Target, the tRNA threonylcarbamoyladenosine biosynthesis protein TsaE from an Anaerolineae bacterium: MTILISTSPEQTRQIGYYLGQLLDAGDVICLDGDLGAGKTTFSAGVGEGWGTEHPLTSPTFVIVQQYDRALDRQVLYHLDAYRLDAEGDAESVGLLDIFDANGAVLIEWPEKIRSWLPDDHLWIHFTIDDNDDSRRTLTLQAAGNRSLMLLDVLKAKFGD

Starting nanobody, numbered sequentially along the chain: QVQLQESGGGLVQAGGSLRLSCAASGTISGAKFIGWYRQAPGKERELVAGIHNGIVPVYADSVKGRFTISRDNAKNTVYLQMNSLKPEDTAVYYCAVFIRNGSRGRDTYTYWGQGTQVTVSS

Predicted starting complex, target first:
Amino acid sequence: MTILISTSPEQTRQIGYYLGQLLDAGDVICLDGDLGAGKTTFSAGVGEGWGTEHPLTSPTFVIVQQYDRALDRQVLYHLDAYRLDAEGDAESVGLLDIFDANGAVLIEWPEKIRSWLPDDHLWIHFTIDDNDDSRRTLTLQAAGNRSLMLLDVLKAKFGD
Amino acid sequence: QVQLQESGGGLVQAGGSLRLSCAASGTISGAKFIGWYRQAPGKERELVAGIHNGIVPVYADSVKGRFTISRDNAKNTVYLQMNSLKPEDTAVYYCAVFIRNGSRGRDTYTYWGQGTQVTVSS
Repeated sequence: MTILISTSPEQTRQIGYYLGQLLDAGDVICLDGDLGAGKTTFSAGVGEGWGTEHPLTSPTFVIVQQYDRALDRQVLYHLDAYRLDAEGDAESVGLLDIFDANGAVLIEWPEKIRSWLPDDHLWIHFTIDDNDDSRRTLTLQAAGNRSLMLLDVLKAKFGD
Repeated sequence: QVQLQESGGGLVQAGGSLRLSCAASGTISGAKFIGWYRQAPGKERELVAGIHNGIVPVYADSVKGRFTISRDNAKNTVYLQMNSLKPEDTAVYYCAVFIRNGSRGRDTYTYWGQGTQVTVSS
């Protein structure tokens, strides 16, 4: 378990940018936290670092968004599980096919689909400081060897 | 499947330099990540430097500008050049290699060396 501190939306985006540069097919990143805690800002950074042709945007009705990267065959899947209920909804969006695809997966509201998550995933919990509205705490927990390596790299770059 | 052997550790005065080597028994050219970690007594093991996807170096802020990671693919060897050493750099240094098993990255094998002691005296 590792804690990273962000003091601005720009810093939150930068942490996401750095992680995005590291992502490969098979990586699963889970973003947990309340509305306004920084998940969307972080996701935008991830898309930029990964190299999407179009910016990641907050979906209104889209549960799964697919983003291509120029010059290779990898895809970044952006899943917002907020509106999913129970196991049946996860099957209806083809969640297993997404995890098996040639791409990385970025998940908002991952607690909704916890039983579907691959064993290897990186979980990031975002909290807002009660005393400083500009400050965010990112609590990182890795499951599996690949996600632990990603956590170690983020800690080395941004940790105290 | 992959065996790693570190060498080059030792005792050095503050301000000095050491070069660590990590020799691998099998090819590491396709490794997802190759890294140097360190662990001081009573502390957690931490990443010091690494090479991501074979070409992108990563450094802990505590060693940036003083340490340089490099590799020699022909010799299956990874190096850590450590300059301007400080007593805080005293630790056992481990080489680690993260290898993807060929499925879509879901199974990553981690191989560790036995470690080499670096001691920096004031």

All structures and outcomes described here were predicted computationally, and binding was never measured.

Per the prediction, p.Phe98Tyr appeared neutral relative to the starting nanobody, which remained the reference. Phe98 in CDR3 lay against target Met149, whereas the more polar tyrosine only grazed that residue and Asn145.

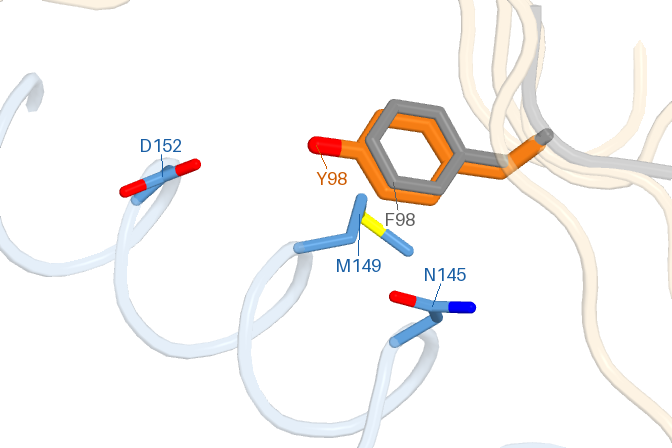
The p.Phe98Tyr site with target Asn145, Met149 and Asp152, showing the old side chain in gray, the new one in orange and target residues in blue. Here and below, any dashes link polar atoms that lie close in one sampled model; only those that persist from model to model count as bonds in the text.

When p.Arg104Ile was applied, modelled binding persisted essentially unchanged, and the swap was not kept. This CDR3 arginine had only brushed target Ala25, Gly26 and Asp100, and isoleucine made no lasting contact, suggesting a peripheral position.

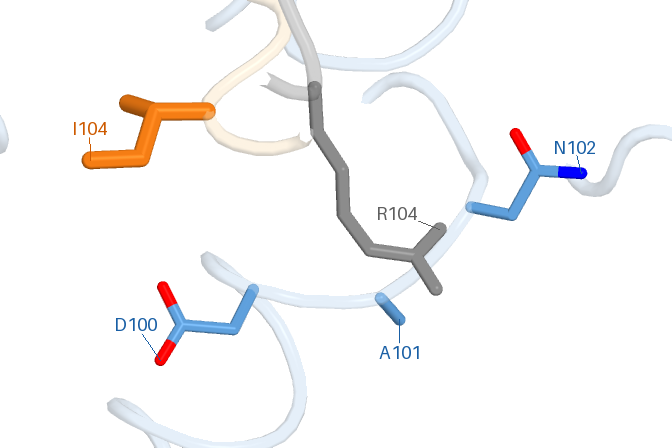
The p.Arg104Ile site with target Asp100, Ala101 and Asn102.

The p.Lys32Asn+p.Thr108Gln candidate was predicted to bind about as strongly as the reference and was set aside. In CDR1, Lys32 had formed a salt bridge with target Asp24 but sat near the like-charged Arg146; neutral asparagine hydrogen-bonded to Asp24 instead. In CDR3, Thr108 had rested on target Arg146 and bonded through its backbone to Asn145, whereas glutamine reached Asp120 and bonded to the Arg146 backbone. Binder Glu44 and Asp61 lost their links to the target, so gains and losses may have cancelled.

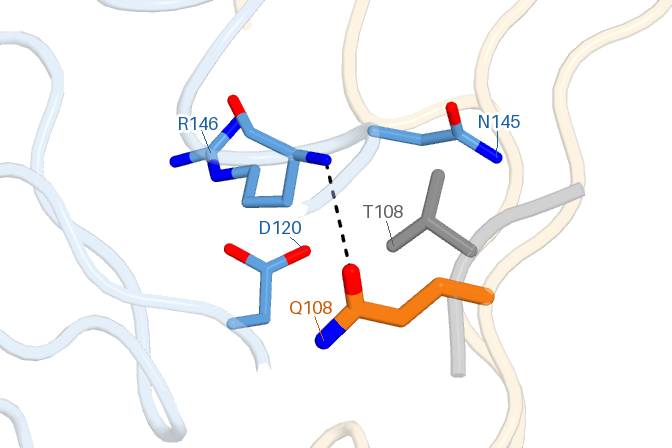
The p.Thr108Gln site with target Asp120, Asn145 and Arg146.

Given p.Tyr59Met+p.Arg104Tyr, computed binding stayed level, and the reference stood. Position 59 in CDR2 skimmed target Ala156 with either side chain. Tyr104 settled against target Asn102, a new contact that brought no evident benefit.

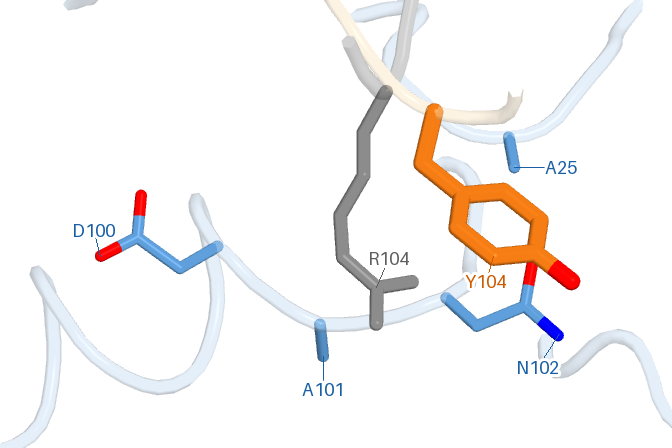
The p.Arg104Tyr site with target Ala25, Asp100, Ala101 and Asn102.

Per the model, p.Phe33Tyr appeared to compromise binding severely and was rejected. Phe33 in CDR1 had covered target Met149 and Val153, but the candidate could not be placed reliably on the target. The added hydroxyl was probably a poor fit for this nonpolar helical surface.

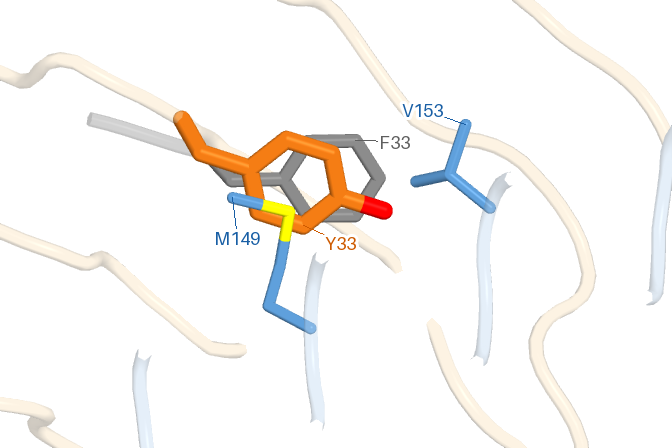
The p.Phe33Tyr site with target Met149 and Val153.

When p.His52Tyr+p.Phe98Tyr was applied, predicted binding weakened, and the pair was dropped. Tyr52 in CDR2 retained the histidine's contact with target Leu22, including the hydrogen bond to its backbone, while Tyr98 touched Arg146 as well as Met149. Binder Asp61 lost its backbone bond to target Ala156, but other contacts formed, leaving the decline unexplained. Because p.Phe98Tyr alone had been neutral, the bulkier Tyr52 or the combination was the likely cause.

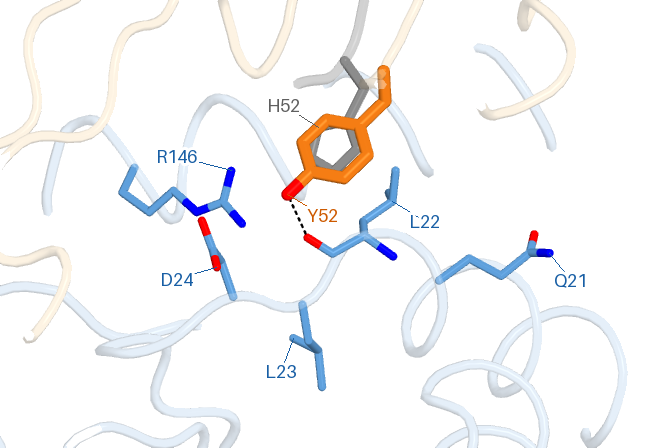
The p.His52Tyr site with target Gln21, Leu22, Leu23, Asp24 and Arg146.

The p.Val56Met candidate was predicted to bind more strongly than the reference and replaced it. Val56 in CDR2 had made no persistent contact, whereas the longer, flexible methionine reached target Gln21 and Leu22, plausibly burying more of that helix. Binder His52 also gained a hydrogen bond to target Arg146, and binder Asp61 a salt bridge with Lys157.

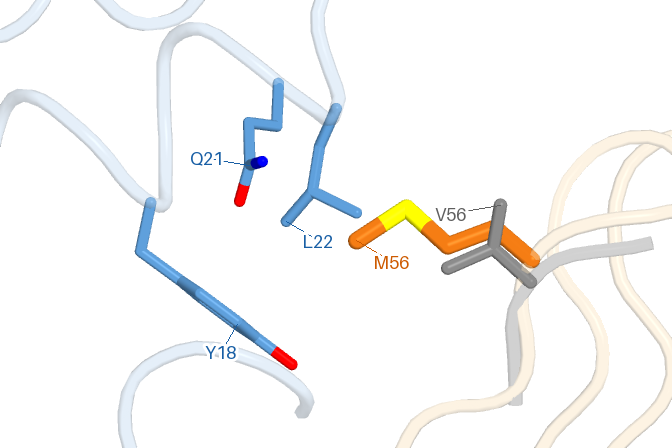
The p.Val56Met site with target Tyr18, Gln21 and Leu22.

Given p.Phe33Thr+p.Phe98Leu, computed binding dropped steeply, and neither swap was kept. Both phenylalanines had contacted target Met149, and without them no dependable binding arrangement emerged. Shrinking both, one to a small polar residue, may have left the hydrophobic patch poorly covered.

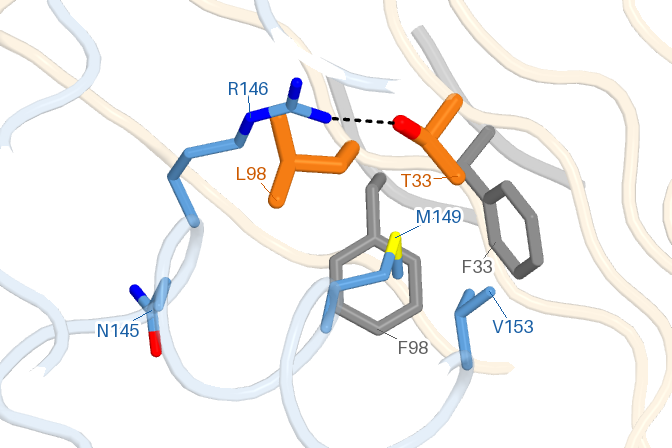
The p.Phe33Thr and p.Phe98Leu sites with target Asn145, Arg146, Met149 and Val153.

Per the prediction, p.Phe33Leu+p.Val58Ile appeared to boost binding, and this candidate became the reference. Leu33 kept the contact with target Met149 but gave up Val153, which Ile58 in CDR2 covered as valine had. Binder Met56 additionally reached target Tyr18. The aliphatic pair may have fitted the nonpolar surface better, although neither swap was tested alone.

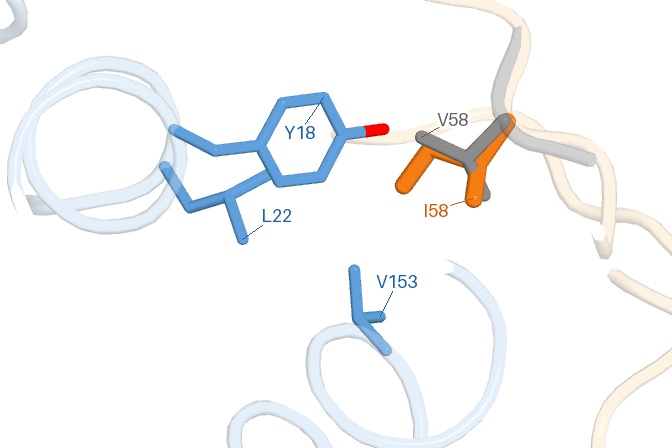
The p.Val58Ile site with target Tyr18, Leu22 and Val153.

When p.Lys32Asp+p.Tyr59Glu was applied, modelled binding strengthened, and both swaps were carried forward. Position 32 traded its salt bridge with target Asp24 for one with Arg146, and Arg100 in the binder's CDR3 took over Asp24. Glu59, like the tyrosine, only skirted target Lys157, and binder Asn53 and Asp61 lost their bonds to target Asp24 and Lys157, respectively. Better charge matching was a plausible explanation, but credit could not be divided between the swaps.

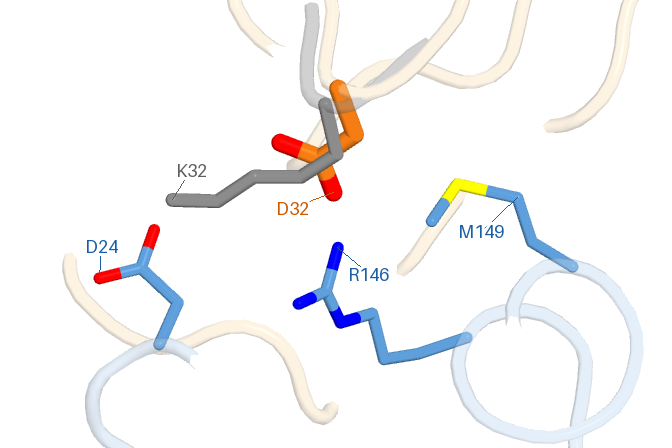
The p.Lys32Asp site with target Asp24, Arg146 and Met149.

The p.Asp32Tyr+p.Ile58Ser candidate was predicted to bind far less strongly than the reference and was discarded. Tyr32 leaned on target Arg146 and Met149 without the salt bridge, and Ser58 left Val153 and merely brushed Tyr18. Binder His52 also lost its hydrogen bond to target Leu22, and binder Met56 its contact with Tyr18, suggesting that CDR2 was less well seated.

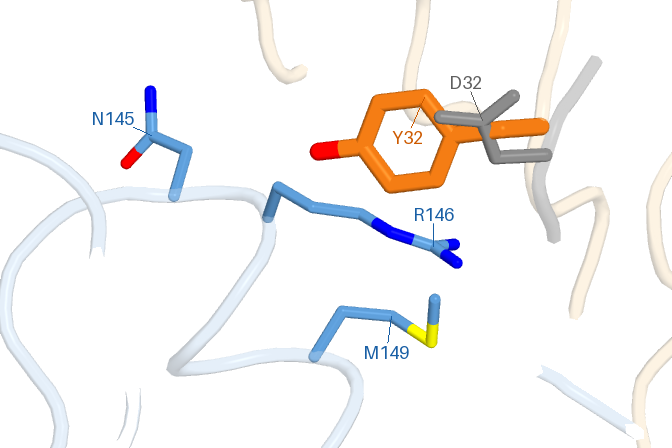
The p.Asp32Tyr site with target Asn145, Arg146 and Met149.

Given p.Asn53Gln+p.Ile58Thr, computed binding fell sharply, and the reference was retained. Asn53 in CDR2 had been marginal to target Asp24, and glutamine held no contact. Thr58 hydrogen-bonded to target Tyr18 instead of covering Val153, while binder Met56 lost target Gln21. This second decline with a small polar residue at position 58 pointed to a need for hydrophobic bulk there, although both involved a companion swap.

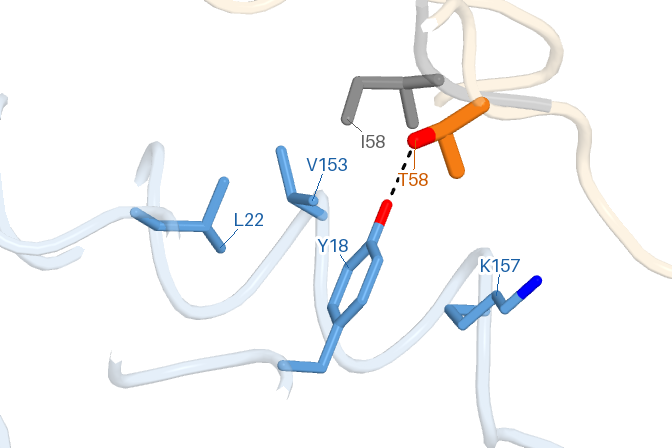
The p.Ile58Thr site with target Tyr18, Leu22, Val153 and Lys157.

Per the model, p.Phe98Leu+p.Arg106Leu appeared neutral and was not adopted. Leu98 kept target Met149 and added Asn145 and Arg146. In CDR3, Arg106 had lain against target Phe99 and Pro118 and bonded to the Phe99 backbone; leucine lost all of this, perhaps offset by the gains elsewhere. The tolerance of Leu98 here implicated Thr33, or the pairing, in the earlier steep drop.

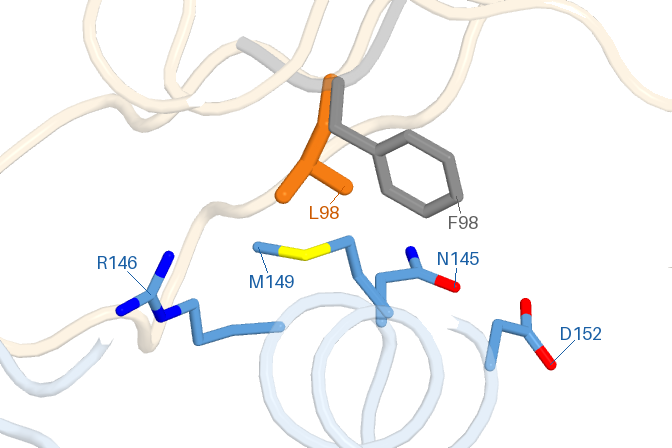
The p.Phe98Leu site with target Asn145, Arg146, Met149 and Asp152.

When p.Leu33Tyr was applied, predicted binding weakened, so leucine stayed. Tyrosine touched target Val153 in addition to Met149, but binder Asp32 and Arg100 lost their salt bridges with target Arg146 and Asp24, the arginine switching to Asp27. Binder Tyr37 also lost its hydrogen bond to target Asp152. The large polar ring seemed to disturb the surrounding interface.

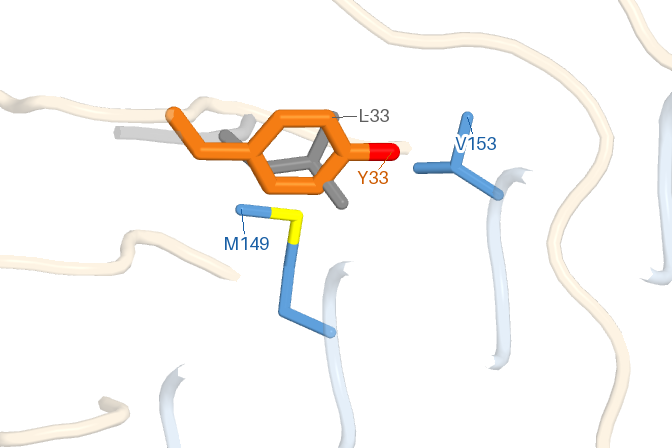
The p.Leu33Tyr site with target Met149 and Val153.

The p.Gly105Leu candidate was predicted to bind about as strongly as the reference, which was kept. Gly105 in CDR3 had scarcely reached target Ala25, whereas leucine rested on Gly26 and Asp100. These loop and polar partners probably offered little hydrophobic surface to bury.

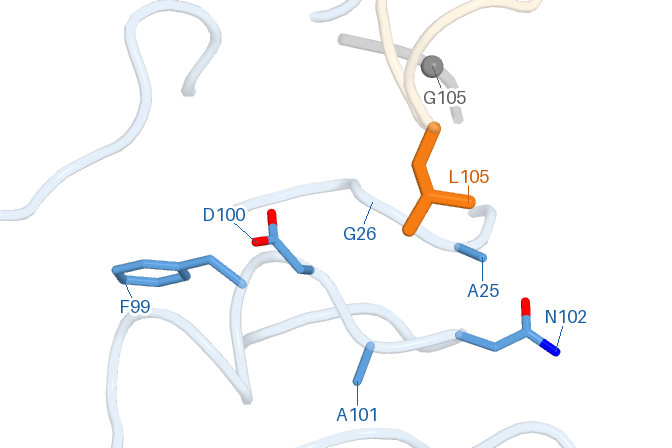
The p.Gly105Leu site with target Ala25, Gly26, Phe99 and Asp100, with the old binder superimposed on the new pose.

Given p.Asp32Asn+p.Gly105Gln, computed binding stayed level, and the pair was not retained. Asn32 lacked the salt bridge and only grazed target Asp24, Arg146 and Met149, while Gln105 brushed Asp120. Binder Asn53 regained its hydrogen bond to target Asp24. The Asp32 salt bridge therefore seemed dispensable, at least in this combination.

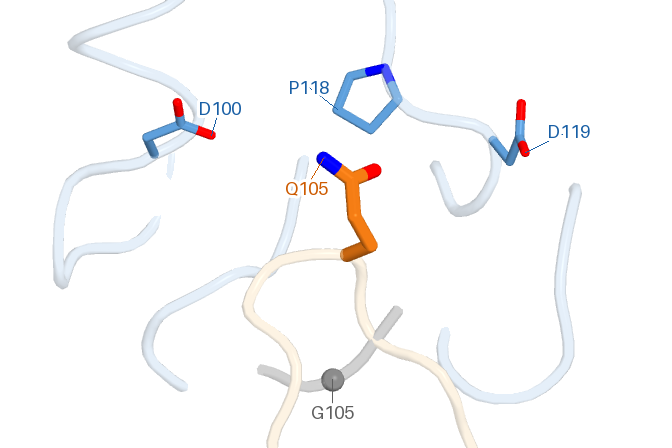
The p.Gly105Gln site with target Asp100, Pro118 and Asp119, with the old binder superimposed on the new pose.

Per the prediction, p.His52Val+p.Met56Gln appeared neutral and left the reference in place. Val52 touched target Leu22 and Met149 but could not make the histidine's hydrogen bond, and Gln56 exchanged the methionine's coverage of Tyr18, Gln21 and Leu22 for a glancing contact with Leu22. Binder Asn53 formed hydrogen bonds to target Arg146 and the Leu22 backbone, which may have compensated.

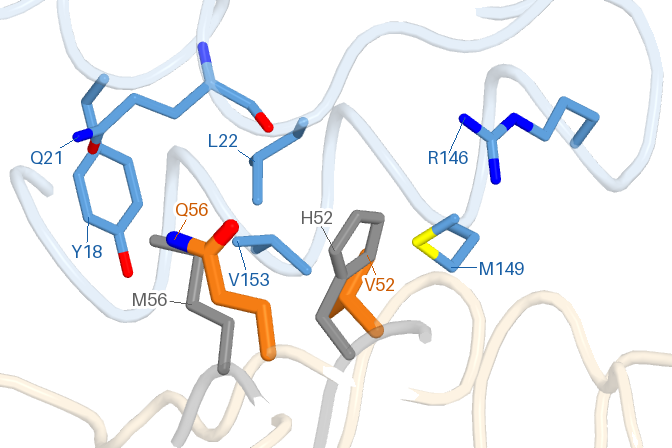
The p.His52Val and p.Met56Gln sites with target Tyr18, Gln21, Leu22, Arg146, Met149 and Val153.

The best design overall carried p.Lys32Asp+p.Phe33Leu+p.Val56Met+p.Val58Ile+p.Tyr59Glu. It had a confidently modelled interface and was predicted to bind far better than the starting nanobody.

Final nanobody: QVQLQESGGGLVQAGGSLRLSCAASGTISGADLIGWYRQAPGKERELVAGIHNGIMPIEADSVKGRFTISRDNAKNTVYLQMNSLKPEDTAVYYCAVFIRNGSRGRDTYTYWGQGTQVTVSS

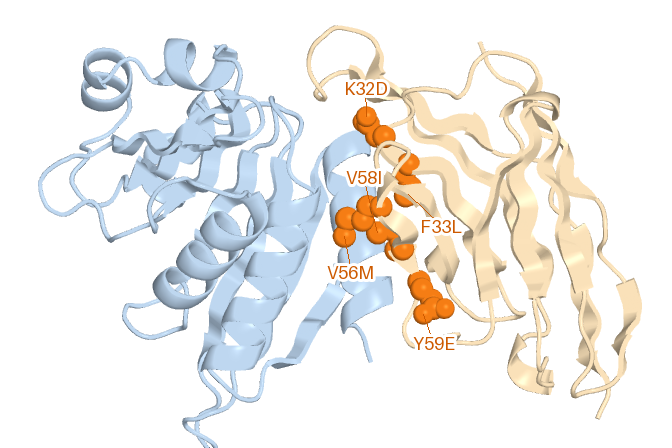
The whole final complex, with the target in pale blue, the binder in pale orange and the side chains that differ from the start as orange spheres.

Overall, the predictions favored nonpolar coverage of two helical stretches of the target. Binder Leu33 and Phe98 covered target Met149, Ile58 covered Val153, and Met56 extended over Tyr18, Gln21 and Leu22, beside the hydrogen bond from binder His52 to the Leu22 backbone. Only the methionine's benefit was isolated, and even it could be replaced when position 52 changed too. At the polar edge, the favored design paired binder Asp32 with target Arg146 and binder Arg100 with target Asp24, although asparagine was tolerated at position 32.

The framework, never varied, supplied further contacts: Tyr37 with target Asp152, Glu44 with Lys155, Leu47 with Asp152, Val153 and Ala156, and Ala60 and Asp61 with Ala156. In CDR3, Arg106 engaged target Phe99 and Pro118 and Thr108 engaged Asn145 and Arg146, but both seemed replaceable, and swaps at positions 104 and 105 brought no predicted gain. The predictions argued most directly against tyrosine at binder position 33. On the evidence of paired swaps, they also disfavored small polar residues at positions 33 and 58 and, less certainly, tyrosine at positions 32 and 52.